# Mutants of an antibody Fv against a Photorhabdus PAAR domain-containing protein

The target was a PAAR domain-containing protein from Photorhabdus.

Target sequence: MRSVVEGKKIILKGDTTTTGGDVLNGSGLVNQQRSVACKGDPVFCPACKQTGAIAEGSHLFNIQGIPVALEGHIVNCGCSTGACRLKVRP

Starting Fv, numbered sequentially along each chain: VH: EVQLVQSGAEVKKPGSSVKVSCKASGYTFNLDAYSWVRQAPGQGLEWMGVIYPIFDSANYAQKFQGRVTITADESTSTAYMELSSLRSEDTAVYYCARSPPTRDTKFAYWGQGTLVTVSS VL: NFMLTQPHSVSESPGKTVTISCTRSSGSITSGGVQWYQQRPGSAPTTVIYEYNKRPSGVPDRFSGSIDSSSNSASLTISGLKTEDEADYYCQSGDRSTNTYVFGGGTKLTVL

Structure prediction before any mutation:
């Protein structure tokens, strides 16, 4: 079962975005055999064809000082601010 | 206030295993990280590993990979460290340490320590 | 996969200032955070500095932390030394890619 923080599911390596992108990497901490992603981790966005970064993170939980990324958090890429958001892939 | 209370001292023979407990009180258990740190007599601190109960996921120092298992039981607010294939050089005081989320300090709370003596 | 090197011992007189160094062997000192712990004989360690230069509540402001990127090191500085500061001091830093931590070898502070 995917962990929940602040009422939102955590983001793992290989999760998607609202623009059809993918989370490329995560931390050294694993959940469901996939790395837990944090603020600043790379995300490929096919809509703007850029590798962006996760722009938000949990206020309650970090891994070595870097906030954990949650579903719905914004990705900074070439798209309009707020257009690219993290989604959970089953 | 937050307290970490560890199980009592143990004497073990080489080749056996030891399991040390660390009971947390005062806060929600599952949002913190719990590390295990040992200290051999006259030596420095040595980090062994960490568990994140919310993820049910642990990471270990390479030196202990394969011999250490760190677990957590949310229902009792207790973290455990089990070290197998004990040798005399594993004689040490074993500490648990709690790392609260971003709102608090790293390793802000330490248990009292558990002496494990490995002798024949 | 890195080491933190500290001087084995330091000593200084009451009222003076001492600085304890912590040098990281590989990877940047700025990437894994730095904590400092005080341990008196027979006691569990206590945190005196976290996240490079922050003090927990109850730690006097004569304890301070700093970093020097050019030497890839962190420092704990204790001013106005008191005899109660005599203890072992350990630095600690992390590796995010493996989610592991490393302690320095420790420094024995003697206040004479």
């Amino acid at each position: 079962m995917r962990s929940v923080v602040e009422g939102k599911k955590i983001i793992l390596k290989g999760d998607t975005t609202t623009t059809g992108g993918d989370v490329l990497n995560g931390s050294g901490l694993v959940n469901q055999q996939r790395s837990v992603a944090c603020k600043g981790d790379p995300v490929f966005c096919p809509a703007c064809k850029q590798t962006g970064a996760i722009a938000e993170g949990s206020h309650l939980f970090n891994i070595q000082g870097i906030p954990v990324a949650l579903e719905g958090h914004i990705v900074n890429c070439g798209c309009s601010t707020g257009a690219c958001r993290l989604k959970v892939r089953p | 206030e937050v307290q970490l209370v560890q199980s009592g001292a143990e004497v073990k023979k080489p080749g056996s295993s030891v399991k040390v407990s660390c009971k947390a009180s005062g806060y929600t258990f599952n949002l913190d990280a719990y590390s295990w740190v040992r200290q051999a007599p006259g030596q420095g601190l040595e980090w062994m590993g960490v568990i994140y109960p919310i993820f049910d996921s642990a990471n270990y120092a390479q030196k202990f990979q394969g011999r250490v298992t760190i677990t957590a039981d949310e229902s009792t607010s207790t973290a455990y460290m089990e070290l197998s294939s004990l040798r005399s050089e594993d004689t040490a005081v074993y500490y648990c340490a709690r790392s609260p989320p971003t709102r608090d300090t790293k390793f802000a709370y330490w248990g009292q320590g558990t002496l494990v003596t490995v002798s024949s | 996969n890195f080491m933190l090197t500290q001087p084995h011992s330091v000593s200084e007189s009451p009222g003076k200032t001492v600085t304890i160094s912590c040098t990281r062997s590989s990877g940047s000192i700025t990437s894994g955070g730095v904590q400092w712990y005080q341990q008196r004989p027979g006691s569990a360690p206590t945190t005196v500095i976290y996240e490079y230069n922050k003090r927990p509540s109850g730690v006097p402001d004569r304890f301070s932390g700093s970093i020097d990127s050019s030497s890839n090191s962190a420092s704990l500085t204790i001013s106005g030394l008191k005899t109660e500061d005599e203890a072992d001091y350990y630095c600690q830093s992390g590796d995010r890619s493996t989610n592991t931590y490393v302690f320095g070898g420790g420094t024995k502070l003697t206040v004479l």

All structures and binding outcomes described here were computed, not measured in an assay.

## 1. VL Y101W

With VL Y101W in place, the target was predicted to be engaged far better than by the starting design. Both rings at this CDR-L3 position lay against target Q64. Elsewhere, VH D104 gained contact with target N62 and I63, and the VH T102 backbone formed a hydrogen bond to N62, while the VL D95 backbone lost one to Q64. The larger indole may have helped seat this target loop against CDR-H3. The mutant became the baseline.

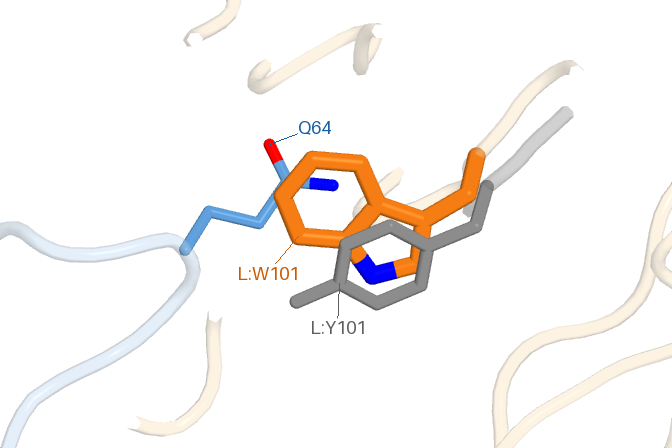
VL Y101W beside target Q64, with the old side chain in gray, the new one in orange and the target in blue. Each close-up shows one of several predicted models, with close polar atoms joined by dashes; only those that persist from model to model count as bonds in the text.

## 2. VH D104E

According to the structural model, VH D104E decreased binding. In CDR-H3, aspartate had fitted against target N62, I63 and Q64 and hydrogen-bonded to the backbone of Q64 and G65. Glutamate held no steady contact, and a main-chain hydrogen bond between VH P101 and target N62 also disappeared. Since the charge was unchanged, the extra methylene probably put the carboxylate out of register with the loop. The baseline was retained.

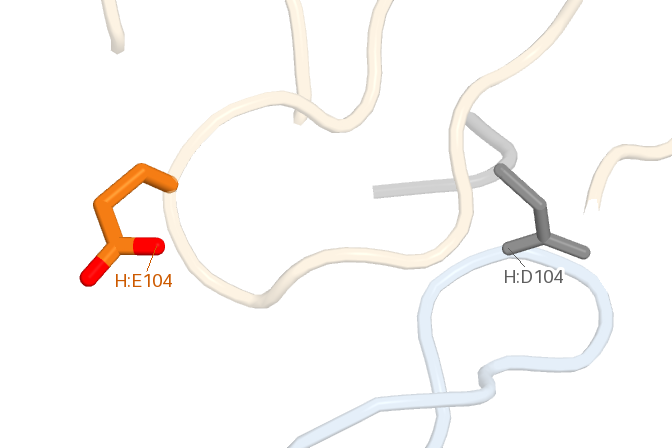
VH D104E, with the old binder laid onto the new pose and no target residue near enough to draw.

## 3. VL G33F

VL G33F counted as a winner for predicted binding. Glycine at this CDR-L1 position had made no lasting contact, whereas phenylalanine rested on target G65. A target glycine leaves its backbone exposed, which plausibly suited a flat ring. VH F55 also gained contact with target N31, although VL R96 let go of Q64 and I66. The mutation was carried forward, making VL G33F/Y101W the baseline.

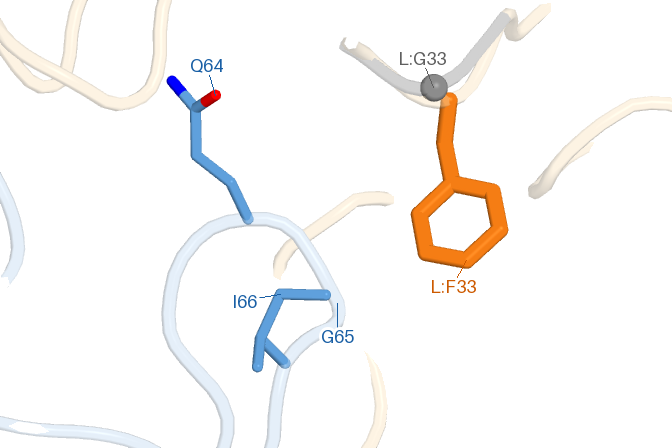
VL G33F with target Q64, G65 and I66.

## 4. VH D104K

With VH D104K installed, the Fv was expected to be an inferior binder. Lysine only grazed target N62, giving up the aspartate's close fit and its hydrogen bonds to the Q64 and G65 backbone. A long, positive side chain cannot accept hydrogen bonds from backbone amides. Together with the glutamate result, this suggested a need for a short acceptor. The mutation was dropped.

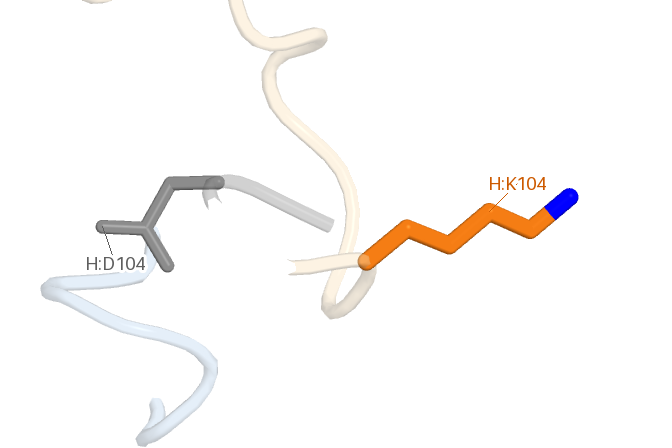
VH D104K, with the old binder superimposed on the new pose and no target residue within drawing range.

## 5. VL G94L

The computed binding of the VL G94L mutant was weaker than that of the baseline. Leucine turned a glancing CDR-L3 contact with target Q64 into a fuller one, but CDR-H2 contacts shifted too. VH Y52 and F55 gained target I63, while F55 lost L29 and N31, and VH N59 lost its hydrogen bond to G28. The added bulk may have nudged the target out of position, and leucine was not kept.

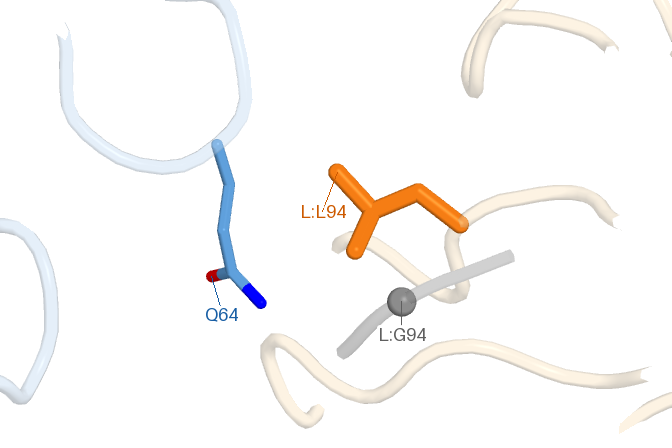
VL G94L beside target Q64.

## 6. VL D95Y

With VL D95Y, the Fv likely ranked alongside the baseline in predicted binding. Aspartate and tyrosine each merely brushed target Q64. Exchanging a charge for an aromatic ring apparently mattered little at this peripheral CDR-L3 position, and the baseline stood.

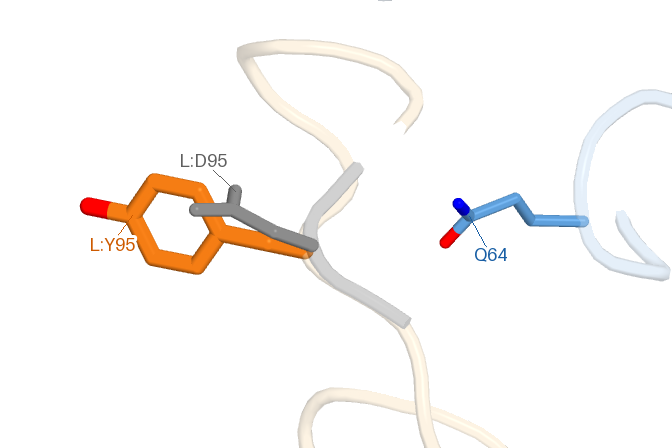
VL D95Y beside target Q64.

## 7. VH F55Q

With VH F55Q in place, the modelled Fv engaged the target less well than the baseline did. The CDR-H2 phenylalanine had nestled among target S3, I10, L29, N31 and F61. Glutamine still touched L29 and F61 and made hydrogen bonds to S3 and N31, but lost I10. Those bonds probably did not repay the cost of taking an amide out of water and onto a largely hydrophobic patch. The mutation was set aside.

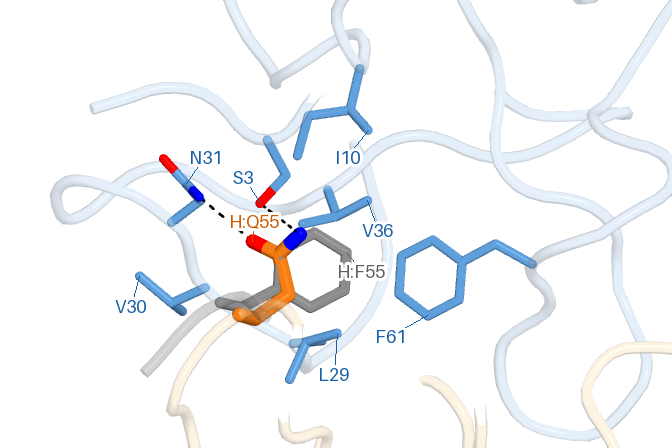
VH F55Q among target S3, I10, L29, V30, N31, V36 and F61.

## 8. VL G94R

In the structural model, VL G94R decreased binding sharply. Unlike glycine, arginine reached target I66 and hydrogen-bonded to the Q64 backbone. As with leucine, however, VH Y52 and F55 picked up target I63 as other contacts gave way: F55 lost N31, VH S57 lost its hydrogen bond to V30, and VH T105 left Q64. A large residue here again seemed to gain local contact at the expense of the wider interface. Glycine was retained.

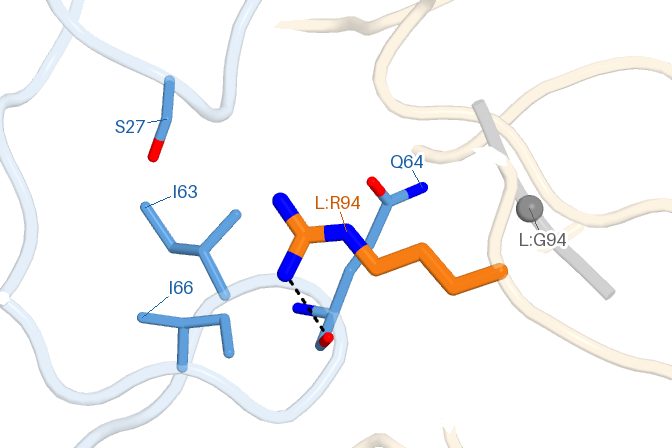
VL G94R with target S27, I63, Q64 and I66.

## 9. VH I54L

VH I54L counted as a loser for predicted binding. Both isomers touched target F61 from CDR-H2, but with leucine the backbone no longer hydrogen-bonded to target S3. In CDR-H3, VH P101 lost target F61, and VH D104 lost N62 and I63. Isoleucine branches closer to the main chain and may have held its loop in a more suitable shape. The baseline was unchanged.

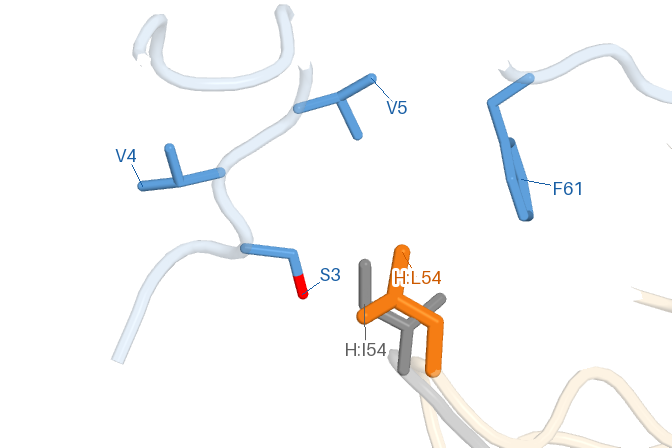
VH I54L with target S3, V4, V5 and F61.

## 10. VL D95T

With VL D95T installed, the Fv was predicted to be an equivalent binder. Threonine, like aspartate and tyrosine, made only marginal contact with target Q64. The similar results for such different side chains suggested that this position contributed little directly. Aspartate stayed in the baseline.

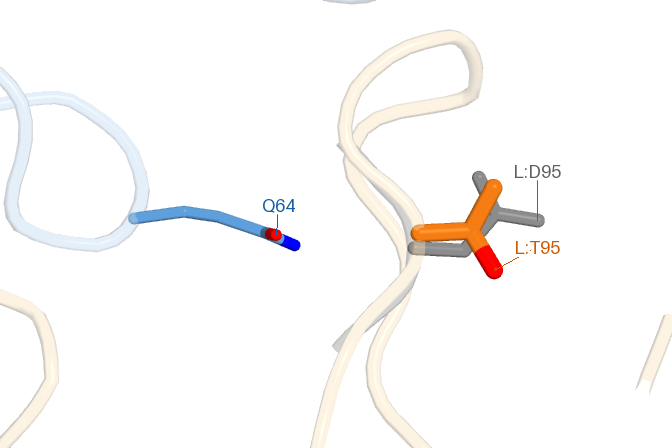
VL D95T beside target Q64.

## 11. VL G94S

For the VL G94S mutant, computed binding was on par with that of the baseline. Serine sat more fully against target Q64 than glycine had, and VL R96 regained target I66. The VH contacts disturbed by leucine and arginine survived, so the site appeared to have room for a small side chain. With no clear benefit, serine was not adopted.

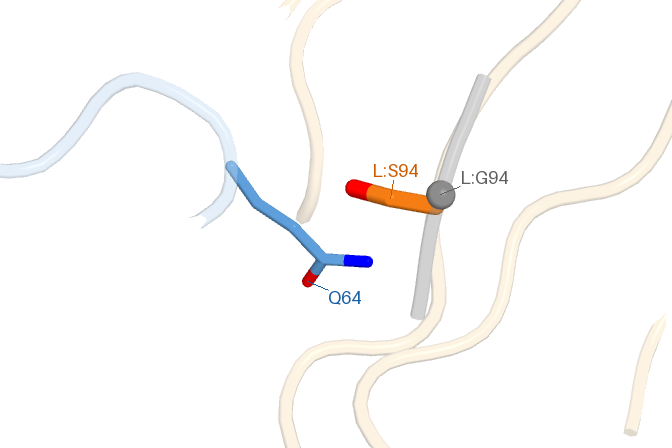
VL G94S beside target Q64.

## 12. VL R96T

With VL R96T, the Fv likely ranked below the baseline in modelled binding. The CDR-L3 arginine had lain along target S27 and formed a salt bridge with D41, on a target strand. Threonine kept the main-chain hydrogen bond with target G28 and added a bond from its backbone to Q64, but a short, neutral side chain could not replace the ion pair. That loss was a plausible cause, although the VH I54 bond to target S3 also vanished. Arginine was kept.

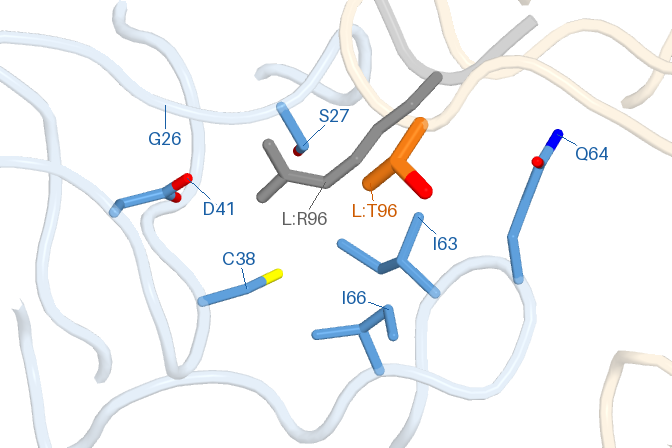
VL R96T with target G26, S27, C38, D41, I63, Q64 and I66.

## 13. VL F33W

With VL F33W in place, the target was predicted to be engaged about as well as by the baseline. Tryptophan covered target G65 as phenylalanine had and added a hydrogen bond to its backbone. VL R96 also reached target I66, and VL N99 bonded to Q64. These additions brought no clear advantage, perhaps because either ring already supplied the useful contact. Phenylalanine remained.

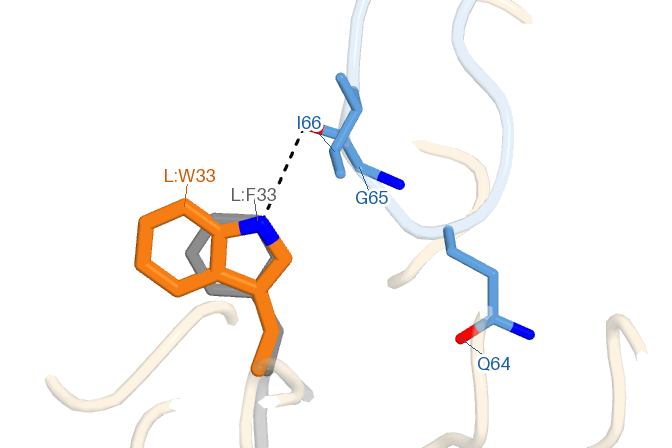
VL F33W with target Q64, G65 and I66.

## 14. VL W101Y

According to the model, the reversion VL W101Y left binding essentially unaffected. Tyrosine preserved the contact with target Q64, and VL N99 gained a hydrogen bond to that residue. The forward mutation had brought a large gain, but in an Fv that lacked VL F33. That ring, lying on the same target loop, may have made tryptophan less important, although the contacts did not settle the question. The baseline kept tryptophan.

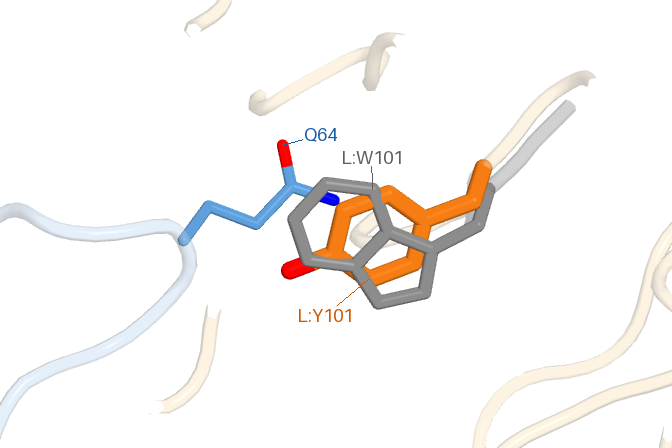
VL W101Y beside target Q64.

## 15. VH F55V

VH F55V emerged as a winner in computed binding. Valine kept target L29 and N31 but gave up the ring's contacts with S3, I10 and F61. Meanwhile, VH L31 in CDR-H1 met target V5 and L60, and VH Y52 reached I63. CDR-H3 loosened, as VH P101 lost target F61 and its main-chain bond with N62, and VH T102 lost L60.

A smaller residue that, unlike glutamine, was still nonpolar may have let VH settle differently on the hydrophobic surface. The mutation joined VL G33F/Y101W in the baseline.

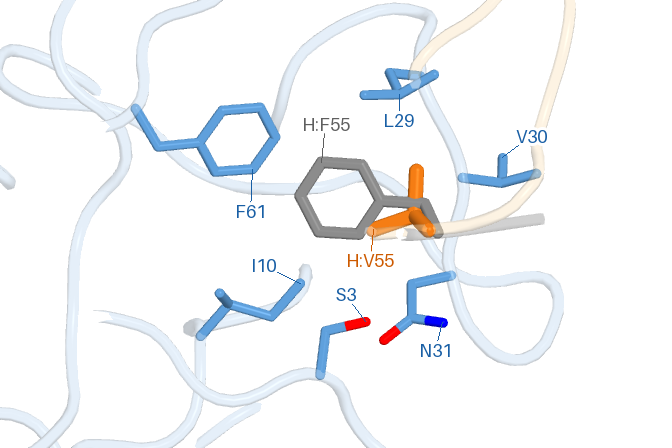
VH F55V among target S3, I10, L29, V30, N31 and F61.

## 16. VH N59Q

With VH N59Q installed, the Fv was expected to be a far inferior binder. The CDR-H2 asparagine had hydrogen-bonded to the backbone of target G28, whereas glutamine only skimmed G28 and L29. VH Y52 lost target I63, and gains elsewhere, including the restored bond between VH P101 and target N62, did not compensate. Both residues carry an amide, so the extra length probably spoiled a precisely placed hydrogen bond. The mutation was discarded.

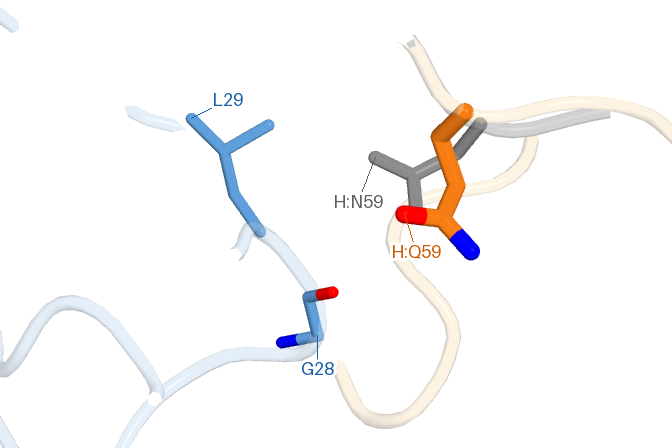
VH N59Q with target G28 and L29.

## 17. VH P100N

The predicted binding of the VH P100N mutant was comparable to that of the baseline. Proline in CDR-H3 had leaned on target Q64, while asparagine instead made a hydrogen bond through its backbone to target N62. The exchange appeared roughly even, and proline was retained.

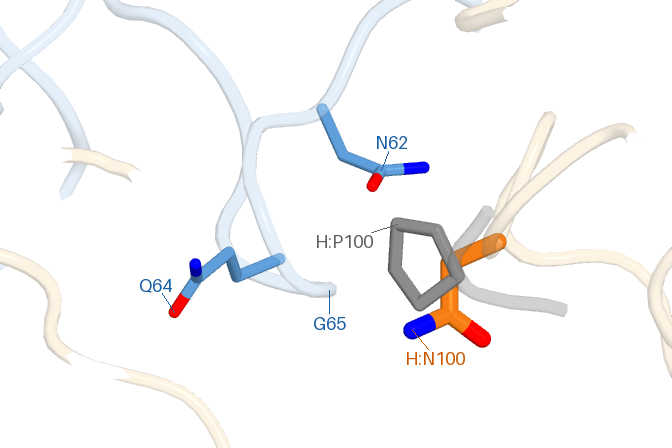
VH P100N with target N62, Q64 and G65.

## 18. VL S97P

With VL S97P, the Fv likely stood level with the baseline in computed binding. Either residue made only slight contact with target S27 and G28. This edge of CDR-L3 seemed to tolerate proline's restricted backbone without profiting from it, so serine stayed.

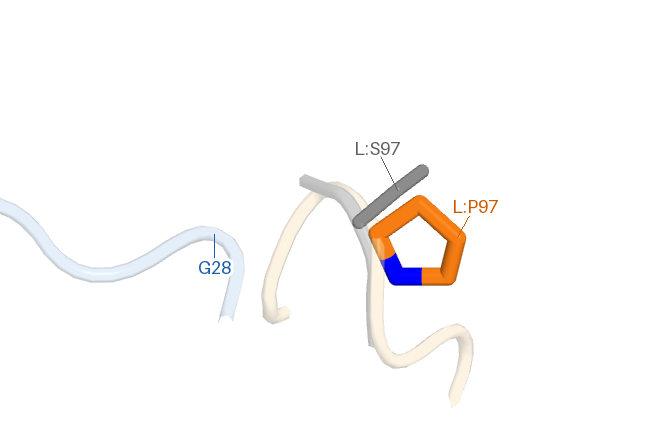
VL S97P beside target G28.

## The final design and what the target asks of a binder

The best design carried VH F55V and VL G33F/Y101W. It was predicted to bind far better than the starting Fv, and its interface was modelled with confidence.

Final sequence: VH: EVQLVQSGAEVKKPGSSVKVSCKASGYTFNLDAYSWVRQAPGQGLEWMGVIYPIVDSANYAQKFQGRVTITADESTSTAYMELSSLRSEDTAVYYCARSPPTRDTKFAYWGQGTLVTVSS VL: NFMLTQPHSVSESPGKTVTISCTRSSGSITSGFVQWYQQRPGSAPTTVIYEYNKRPSGVPDRFSGSIDSSSNSASLTISGLKTEDEADYYCQSGDRSTNTWVFGGGTKLTVL

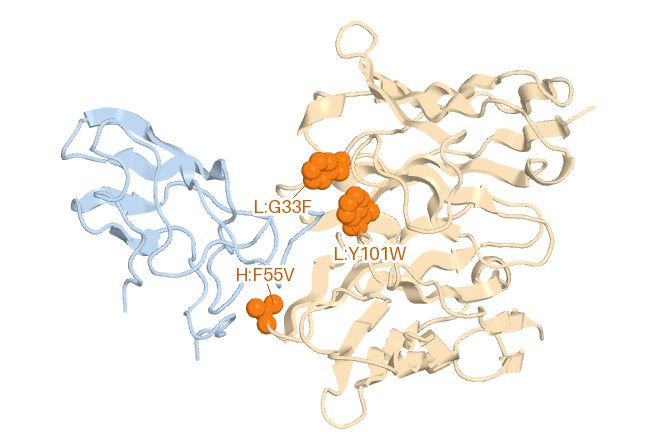
The whole final complex, with the target in pale blue, the binder in pale orange and the side chains that differ from the start as orange spheres.

The predictions favored a binder that held two target loops, S27 to N31 and L60 to G65. Along the first, they favored asparagine at VH 59 to bond with the G28 backbone, and arginine at VL 96 to pair with nearby target D41. The hydrophobic surface around target L29 and F61 was covered by VH Y52, I54 and V55. Isoleucine outranked leucine at VH 54, and at VH 55 compact valine outranked phenylalanine, which in turn outranked polar glutamine.

Along the second loop, the predictions favored a short aspartate at VH 104 and an aromatic ring, phenylalanine or tryptophan, at VL 33 over target G65. Another ring at VL 101 met target Q64, with tryptophan preferred to tyrosine only before VL F33 was present. VL 94 was best left small, as glycine or serine, whereas VL 95, VL 97 and VH 100 tolerated the replacements tried.

The changes to avoid, on these predictions, were longer side chains at VH 59 or VH 104, bulk at VL 94, a polar amide at VH 55 and loss of the VL R96 salt bridge. Extra contact at the mutated residue was a poor guide to predicted binding unless the rest of the interface was considered with it.